The binder covered a patch of a Bacteroidota response regulator domain made of two neighbouring stretches: an acidic helix with exposed leucines, and a proline-containing loop leading into the last helix.

Target: MNFRKTFIKMKIILIIEDNDDIRENTCELLELEGYRVLAADNGKTGLILAKENKPDVILCDIMMPEADGYEVFNALKDDPDTSSIPFVFLTASVEKKAVETGFGMGAKGYIQKPFDPQELFEVITNCLKEL

Starting binder, a 68-residue minibinder: SPAEERIEESIAAIREILEEGRDPEVLRLLRELLRFMRKAGLPEEEKARFLEEISEIFRELRERAAAQ

Folding the sequences together gives this model.
Amino acid sequence: MNFRKTFIKMKIILIIEDNDDIRENTCELLELEGYRVLAADNGKTGLILAKENKPDVILCDIMMPEADGYEVFNALKDDPDTSSIPFVFLTASVEKKAVETGFGMGAKGYIQKPFDPQELFEVITNCLKEL
Amino acid sequence: SPAEERIEESIAAIREILEEGRDPEVLRLLRELLRFMRKAGLPEEEKARFLEEISEIFRELRERAAAQ
């Protein structure tokens, strides 16, 4: 049994993204790499999944209707049960100031959409190494 | 192998559609390709090679979005 693949399969990644194509592509990429994936199409569902499942890494879109990515991040940081989960913001190219804001808030990283698979995997791997 | 040939043909087709500027269709086709690759159970070295080619397509899509 390949130890690295067994390690990855034990890890759960939560993607919170309202765009269906990006969310589904991200799910397929992560599953191809061997991760378990949970997906939410809005911030409220994302918060529920995060609290119920305690994923190992959270990927969250900044610009979402109703509850944006900053609101999701702050809610998770306010709860001791989820405050240590690595959180990565997903950005569109026009959100450069939002990238600077997120790092100032303590996010573990940023990934520009649509994702470069190699960049996505590297960011996740770095998050998992800090556990 | 037949799986590798199908993936190579799919990548080539996706690149042509990308050159035509049909970016939403490219994303949908990439999803189907990734799903096929997952089910095919490729050796790690071959998976890495195809992921590099797919990464180039995603980088092009990202650059097009930034230019708008």
């Amino acid at each position: 049994m390949n130890f690295r693949k067994t390690f990855i399969k034990m890890k759960i990644i939560l993607i919170i993204e309202d765009n269906d194509d990006i969310r589904e592509n991200t799910c397929e990429l992560l599953e191809l790499e061997g991760y378990r994936v949970l997906a939410a199409d809005n911030g409220k569902t994302g918060l529920i999944l995060a609290k119920e499942n305690k994923p190992d890494v959270i990927l969250c879109d900044i610009m979402m209707p109703e509850a944006d990515g900053y609101e999701v991040f702050n809610a998770l940081k306010d709860d001791p049960d989820t405050s240590s989960i690595p959180f990565v913001f997903l950005t569109a190219s026009v959100e450069k100031k939002a990238v600077e804001t997120g790092f100032g808030m303590g996010a573990k990283g940023y990934i520009q959409k649509p994702f470069d698979p190699q960049e996505l995997f590297e960011v996740i791997t770095n998050c998992l190494k800090e556990l | 192998s037949p799986a590798e040939e199908r993936i190579e043909e799919s990548i080539a087709a996706i690149r042509e559609i990308l050159e035509e500027g049909r970016d939403p269709e490219v994303l949908r086709l990439l999803r189907e390709l990734l799903r096929f690759m997952r089910k095919a159970g490729l050796p790690e070295e071959e998976k890495a090679r195809f992921l590099e080619e797919i990464s180039e397509i995603f980088r092009e899509l990202r650059e097009r979005a930034a230019a708008q």

The binder's second helix lay along target Asp21 to Leu32, and its third reached across to target Gln112 to Glu119. Binding was never measured; every structure and outcome here is a computed prediction.

## Step 1: F58T/A66L

F58T/A66L sharply lowered the predicted affinity. Binder Phe58 had rested against target Phe115 and Pro117, whereas Ala66 had no regular partner. The variant could not be placed reliably, plausibly because threonine is too small to replace the ring.

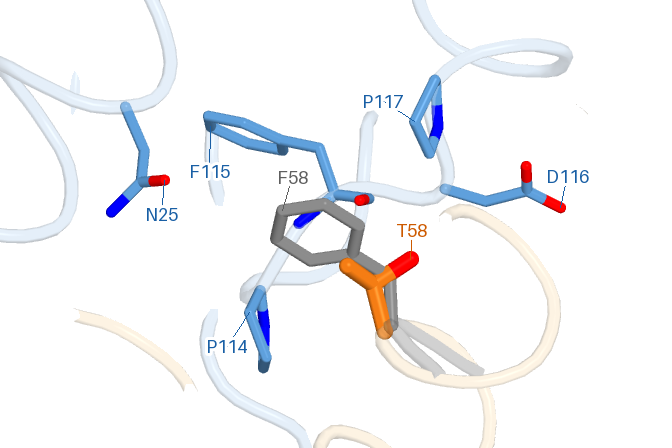
F58T laid onto the earlier pose near target Phe115 and Pro117, with the old side chain gray, the new one orange and target residues blue. Each close-up shows one of several predicted models, with close polar atoms joined by dashes; some don't hold up in repeat predictions, and the text doesn't count them.

## Step 2: R31H/R38Y

For R31H/R38Y, modelled binding was weaker than the current lead's. Binder Arg31 had formed salt bridges with target Asp21 and Glu24, and Arg38 with target Glu28 and Glu31. His31 touched only target Asn25, while Tyr38 met Leu32 and hydrogen-bonded to Glu33, apparently a poor exchange on so acidic a helix.

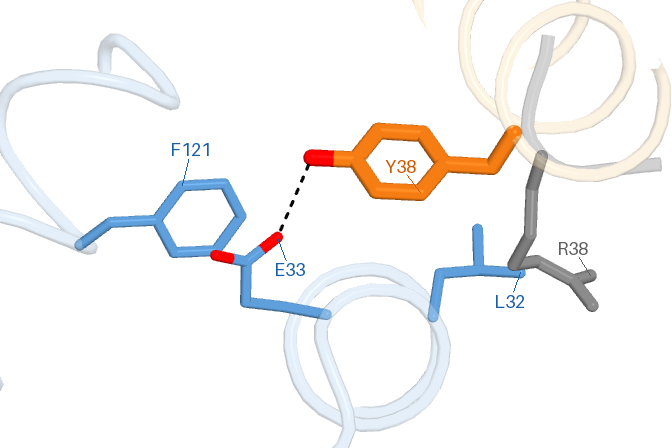
R38Y near target Leu32 and Glu33, with the old binder laid onto the new pose.

## Step 3: L27Y/R31E/E44N

With L27Y/R31E/E44N, the complex was expected to be far less stable, and no trustworthy arrangement emerged. Binder Leu27 had made a backbone hydrogen bond to target Asn25, and Glu44 a salt bridge to target Lys5. The charge reversal at binder position 31, facing target Asp21 and Glu24, was the likeliest culprit.

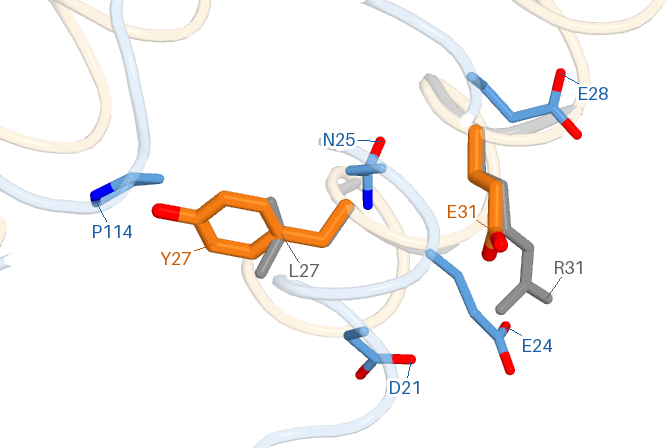
R31E and L27Y laid onto the earlier pose near target Asp21, Glu24 and Asn25.

## Step 4: R31K/R62K

R31K/R62K reduced the computed affinity. Binder Lys31 kept the salt bridge to target Glu24 but not Asp21. Lys62 still paired with target Glu119 but lost arginine's contact with Pro114 and hydrogen bond to the Gln112 backbone. Charge was conserved, so reach or hydrogen bonding may have mattered.

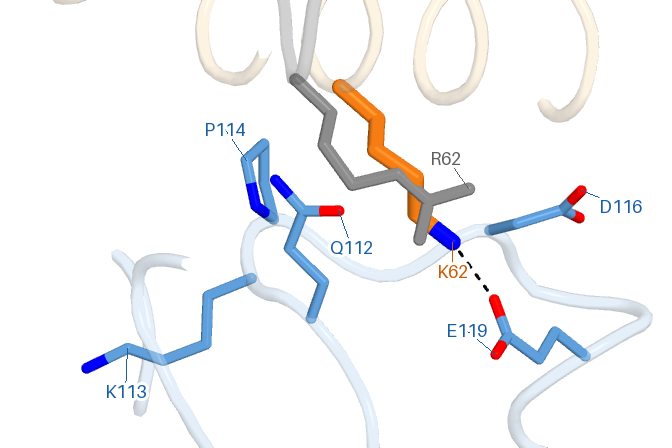
R62K near target Gln112, Pro114 and Glu119.

## Step 5: S55A/F58K/A66P

The S55A/F58K/A66P variant was predicted to bind far more weakly, with no dependable placement. Alanine removed the binder hydroxyl that had bonded to target Asp116, lysine put a charge where a ring had met target Phe115 and Pro117, and proline risked distorting the helix. Any of these could have contributed.

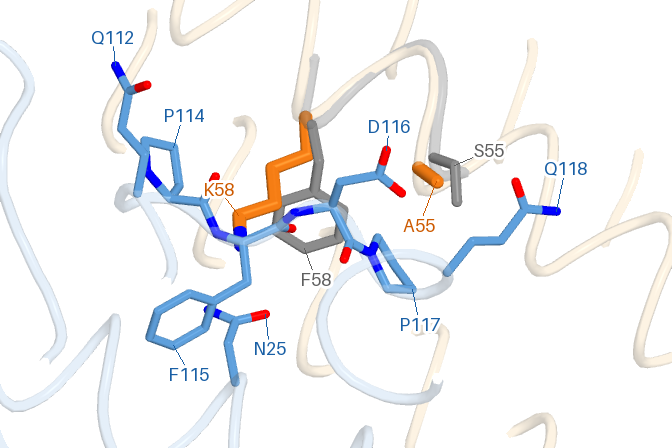
F58K and S55A laid onto the earlier pose near target Phe115, Asp116 and Pro117.

## Step 6: V26T/L34I/F58Y

Given V26T/L34I/F58Y, the modelled complex became less stable. The binder sat differently, with Tyr58 against target Leu32 and Phe121 instead of Phe115 and Pro117. Binder Ile34 kept target Glu28 but traded Leu29 for Glu31 and Leu32; position 26 stayed off the interface. Perhaps the added hydroxyl did not suit the original nonpolar site.

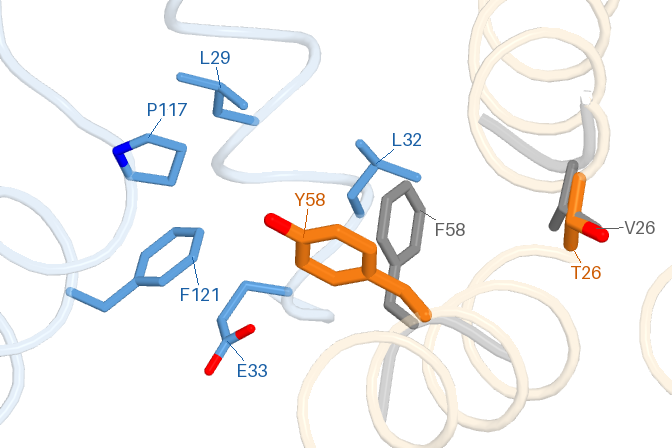
F58Y and V26T with target Leu32, Pro117 and Phe121, the old binder laid onto the new pose.

## Step 7: E44R/E52R

E44R/E52R lowered the predicted affinity. Binder Arg44 escaped glutamate's awkward proximity to target Glu33 but lost the salt bridge to Lys5, and Arg52 only grazed target Gln118, formerly a hydrogen-bond partner. Extra positive charge evidently did not help everywhere.

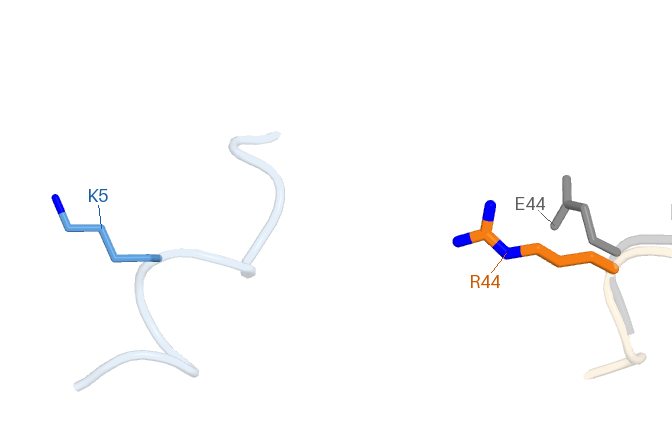
E44R near target Lys5.

## Step 8: L27F/R31K

For L27F/R31K, computed binding was stronger, and this became the current lead. Binder Phe27 kept the backbone bond to target Asn25 and laid its ring against Asp21 and Pro114, spanning both stretches of the site. Lys31 made the same contacts as in step 4, so the ring was the more probable source of the gain.

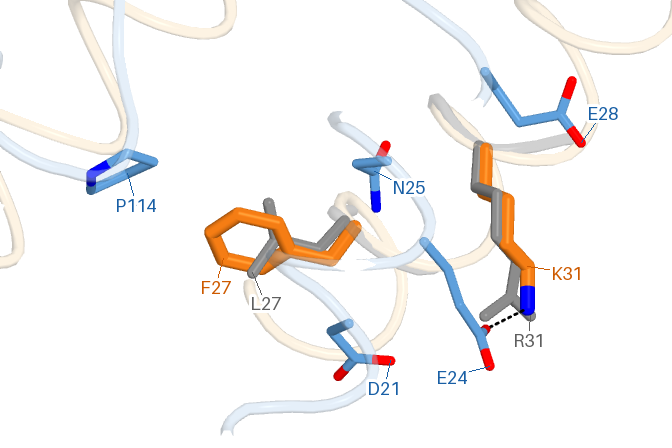
R31K and L27F near target Asp21, Glu24, Asn25 and Pro114.

## Step 9: L30V/L34I

With L30V/L34I, the complex was expected to be much less stable. Binder Val30 skimmed target Asn25 as leucine had, and Ile34 kept target Glu28 and Leu29 while adding Leu32. These contacts do not explain the drop, though both new residues are beta-branched and less comfortable in a helix.

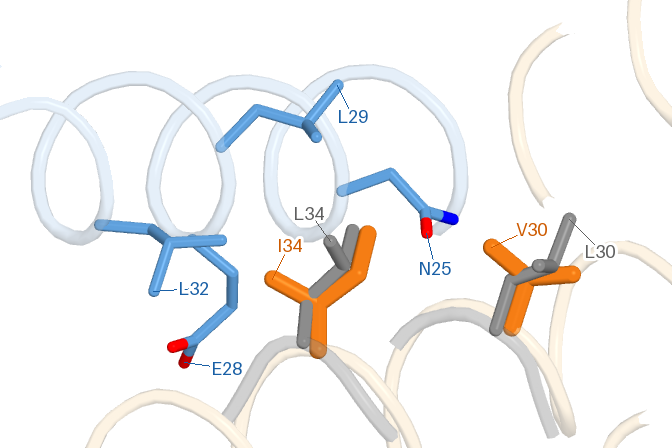
L34I and L30V near target Asn25, Glu28, Leu29 and Leu32.

## Step 10: I17V/E32R/A48R

I17V/E32R/A48R raised the predicted affinity, and all three mutations were carried forward. Binder positions 17 and 32 remained clear of the target, but Arg48 reached target Glu33 for a salt bridge that alanine could not make. That pairing, or the more positive charge overall, may account for the improvement.

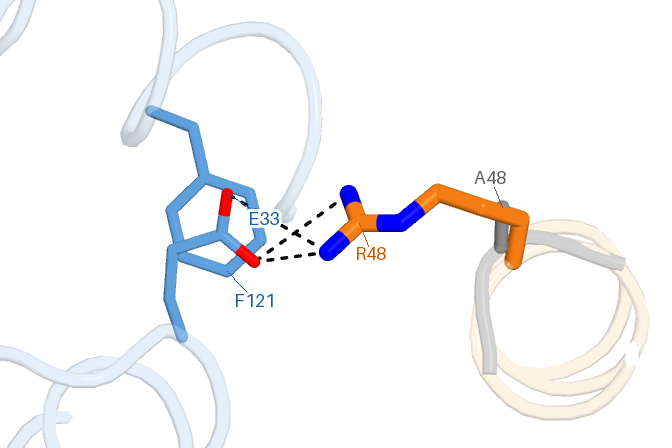
A48R near target Glu33 and Phe121.

## Step 11: L30F/R62M

The L30F/R62M variant bound more strongly in the model and took over as the current lead. Binder Met62 gave up arginine's bonds to target Gln112 and Glu119 and settled against Pro114 and Phe115, a natural fit for a nonpolar chain. Binder Arg59 gained a hydrogen bond to the target Pro114 backbone, while Phe27 left Pro114 and Ser55 lost its bond to Asp116. Phe30 hardly met target Asn25, so any contribution from it was probably indirect.

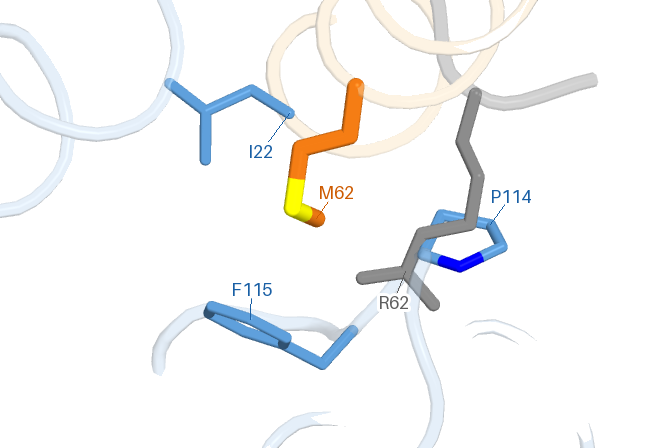
R62M near target Pro114 and Phe115, with the old binder laid onto the new pose.

## Step 12: R35V/M37Y/A65I

Given R35V/M37Y/A65I, the predicted complex was far less stable. Binder Val35 still touched target Glu28 but could not keep the salt bridge. Tyr37 and Ile65 retained their target partners, Leu32 and Ile22, yet binder Lys47 came away from target Leu32 and Glu33, perhaps displaced by the added bulk.

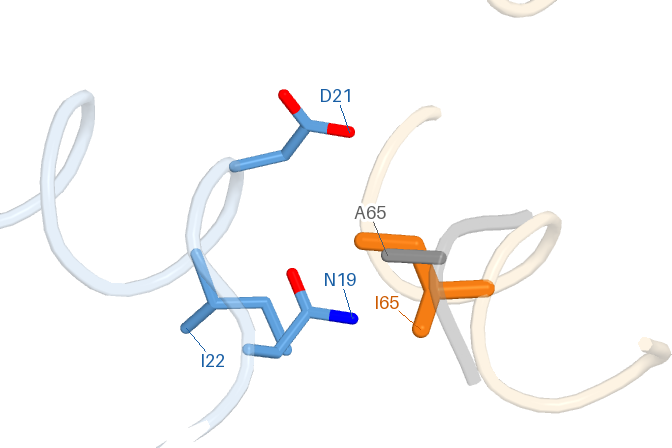
A65I near target Asn19, Asp21 and Ile22.

## Step 13: R35H/R38N

R35H/R38N decreased the computed affinity. Both new binder residues hydrogen-bonded to target Glu28, and Asn38 also bonded to the backbone of Glu28 and Leu32. These neutral links apparently could not replace the arginines' salt bridges to target Glu28 and Glu31.

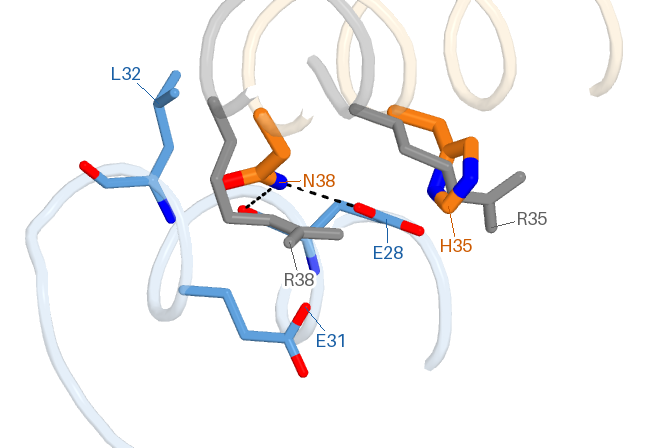
R38N and R35H near target Glu28, Glu31 and Leu32.

## Step 14: F30I/L34F

For F30I/L34F, modelled binding was much weaker than the current lead's. Binder Ile30 stayed marginal at target Asn25, and Phe34 met target Glu28 and Leu29 as leucine had. However, binder Leu51 lost target Leu32 and Phe58 lost target Leu29, suggesting that the reshaped second helix disturbed the third.

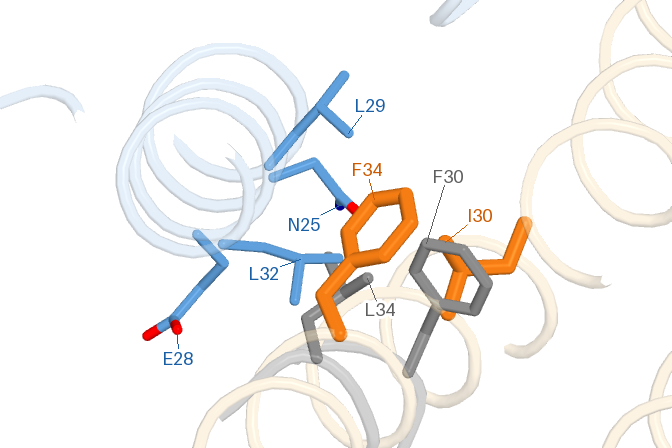
L34F and F30I near target Asn25, Glu28, Leu29 and Leu32.

## Step 15: F27K/F58L/E63Y

With F27K/F58L/E63Y, the complex was expected to lose stability. Binder Lys27 gained a salt bridge to target Asp21 but lost the backbone bond to Asn25. Leu58 held target Leu29 and Pro117 without reaching the ring's other partners, Asn25 and Phe115, and Tyr63 lost glutamate's contact with target Pro114. The new ion pair seemingly could not offset the thinner packing.

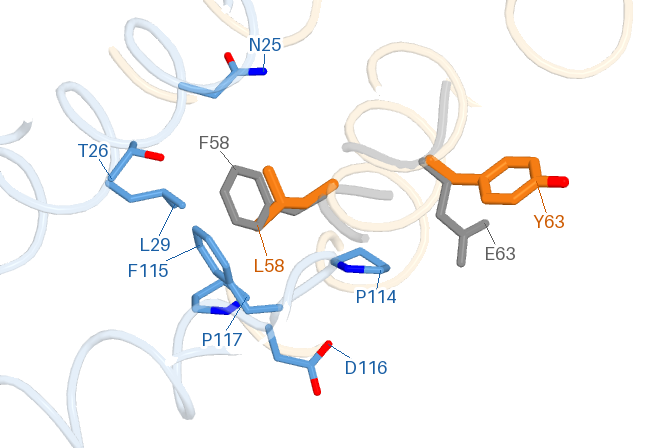
F58L and E63Y near target Leu29, Pro114, Phe115 and Pro117.

## Step 16: K47A/S55A

K47A/S55A greatly lowered the predicted affinity. Binder Lys47 had lain against target Leu32, hydrogen-bonded to its backbone and paired with Glu33; alanine did none of this. Ala55 sat closer against target Pro117 than serine had. The missing lysine was the obvious suspect, but it was not tested alone.

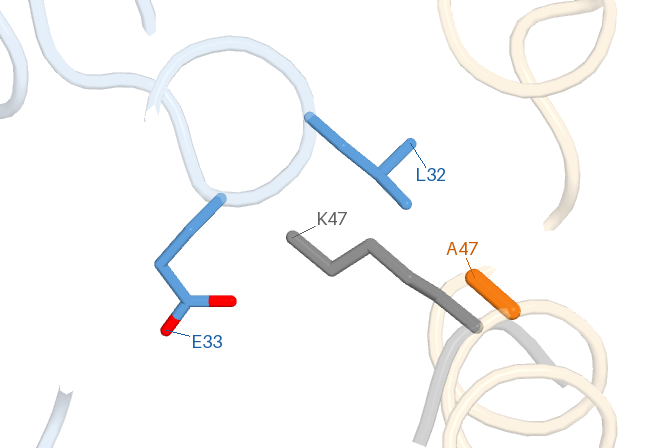
K47A near target Leu32 and Glu33.

## Step 17: S55A/M62R

The S55A/M62R variant was computed to bind far more weakly. Binder Arg62 recovered its bonds to target Gln112 and Glu119 but left Phe115, and binder Arg59 lost its bond to the target Pro114 backbone. This supported methionine at 62, although Ala55, which merely brushed target Asp116 and Pro117, could share the blame.

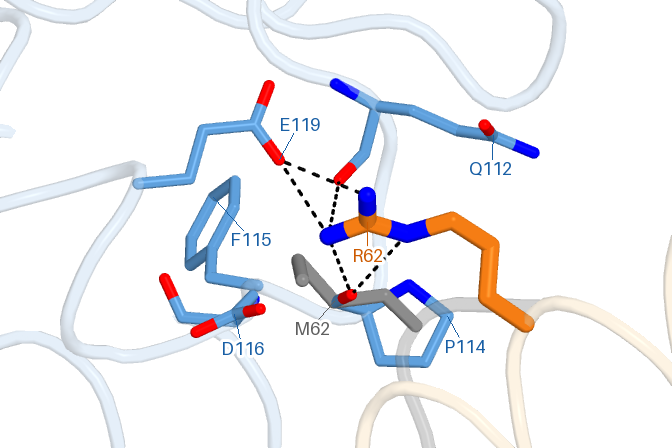
M62R near target Gln112, Phe115 and Glu119, with the old binder laid onto the new pose.

## Step 18: E16R/K31F

Given E16R/K31F, the modelled complex was about as stable as before, and the current lead stood. Binder position 16 stayed off the interface. Phe31 lost the salt bridge to target Glu24 but still lay along Glu24 and Glu28 and kept the backbone bond to Asn25, suggesting that packing here could stand in for charge.

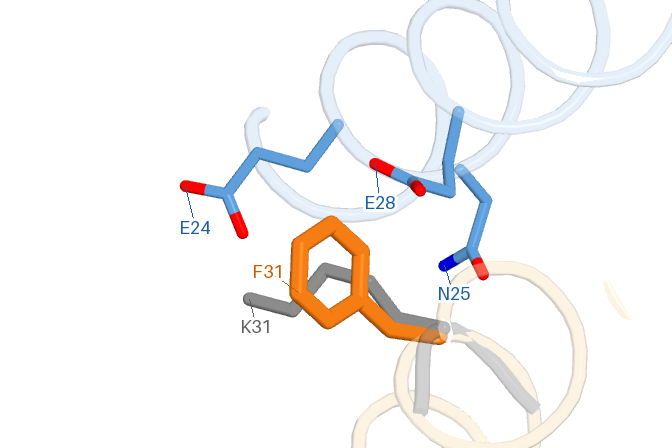
K31F near target Glu24, Asn25 and Glu28.

## What this target wants from a binder

The best design came from step 11 and carried I17V/L27F/L30F/R31K/E32R/A48R/R62M. It was predicted to bind far better than the start, with a well-defined interface.

Final binder: SPAEERIEESIAAIREVLEEGRDPEVFRLFKRLLRFMRKAGLPEEEKRRFLEEISEIFRELMERAAAQ

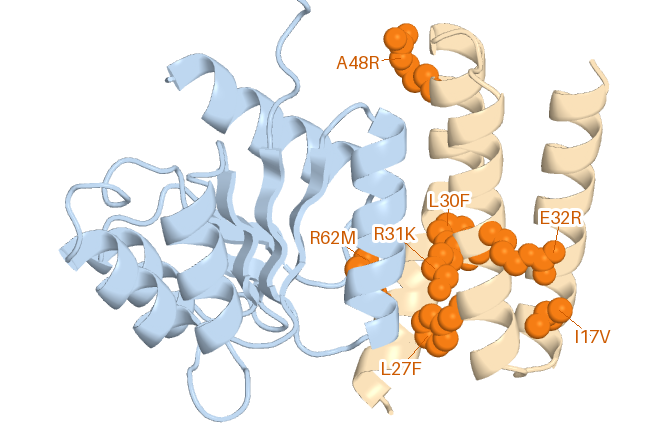
The final complex, with the target pale blue, the binder pale orange and the side chains that differ from the start as orange spheres.

The predictions favor a nonpolar centre: binder Phe58 against target Leu29, Phe115 and Pro117, Met62 on target Pro114 and Phe115, and Leu34, Met37 and Leu51 over target Leu29 and Leu32. They also favor phenylalanine at binder position 27, beside target Asp21, and possibly at 30.

Along the acidic helix they favor long basic side chains, with binder Arg35 and Arg38 facing target Glu28 and Glu31, and Lys47 facing target Glu33. Binder Arg48 may help, although its salt bridge was not a steady feature of the final model. Binder position 31 accepted lysine or phenylalanine.

Since mutations always came in groups, the warnings are inferences. The predictions argue against replacing binder Phe58, Leu34 or Ser55, stripping the charge from positions 35, 38 or 47, placing an acid at 31, or choosing a basic residue over methionine at 62.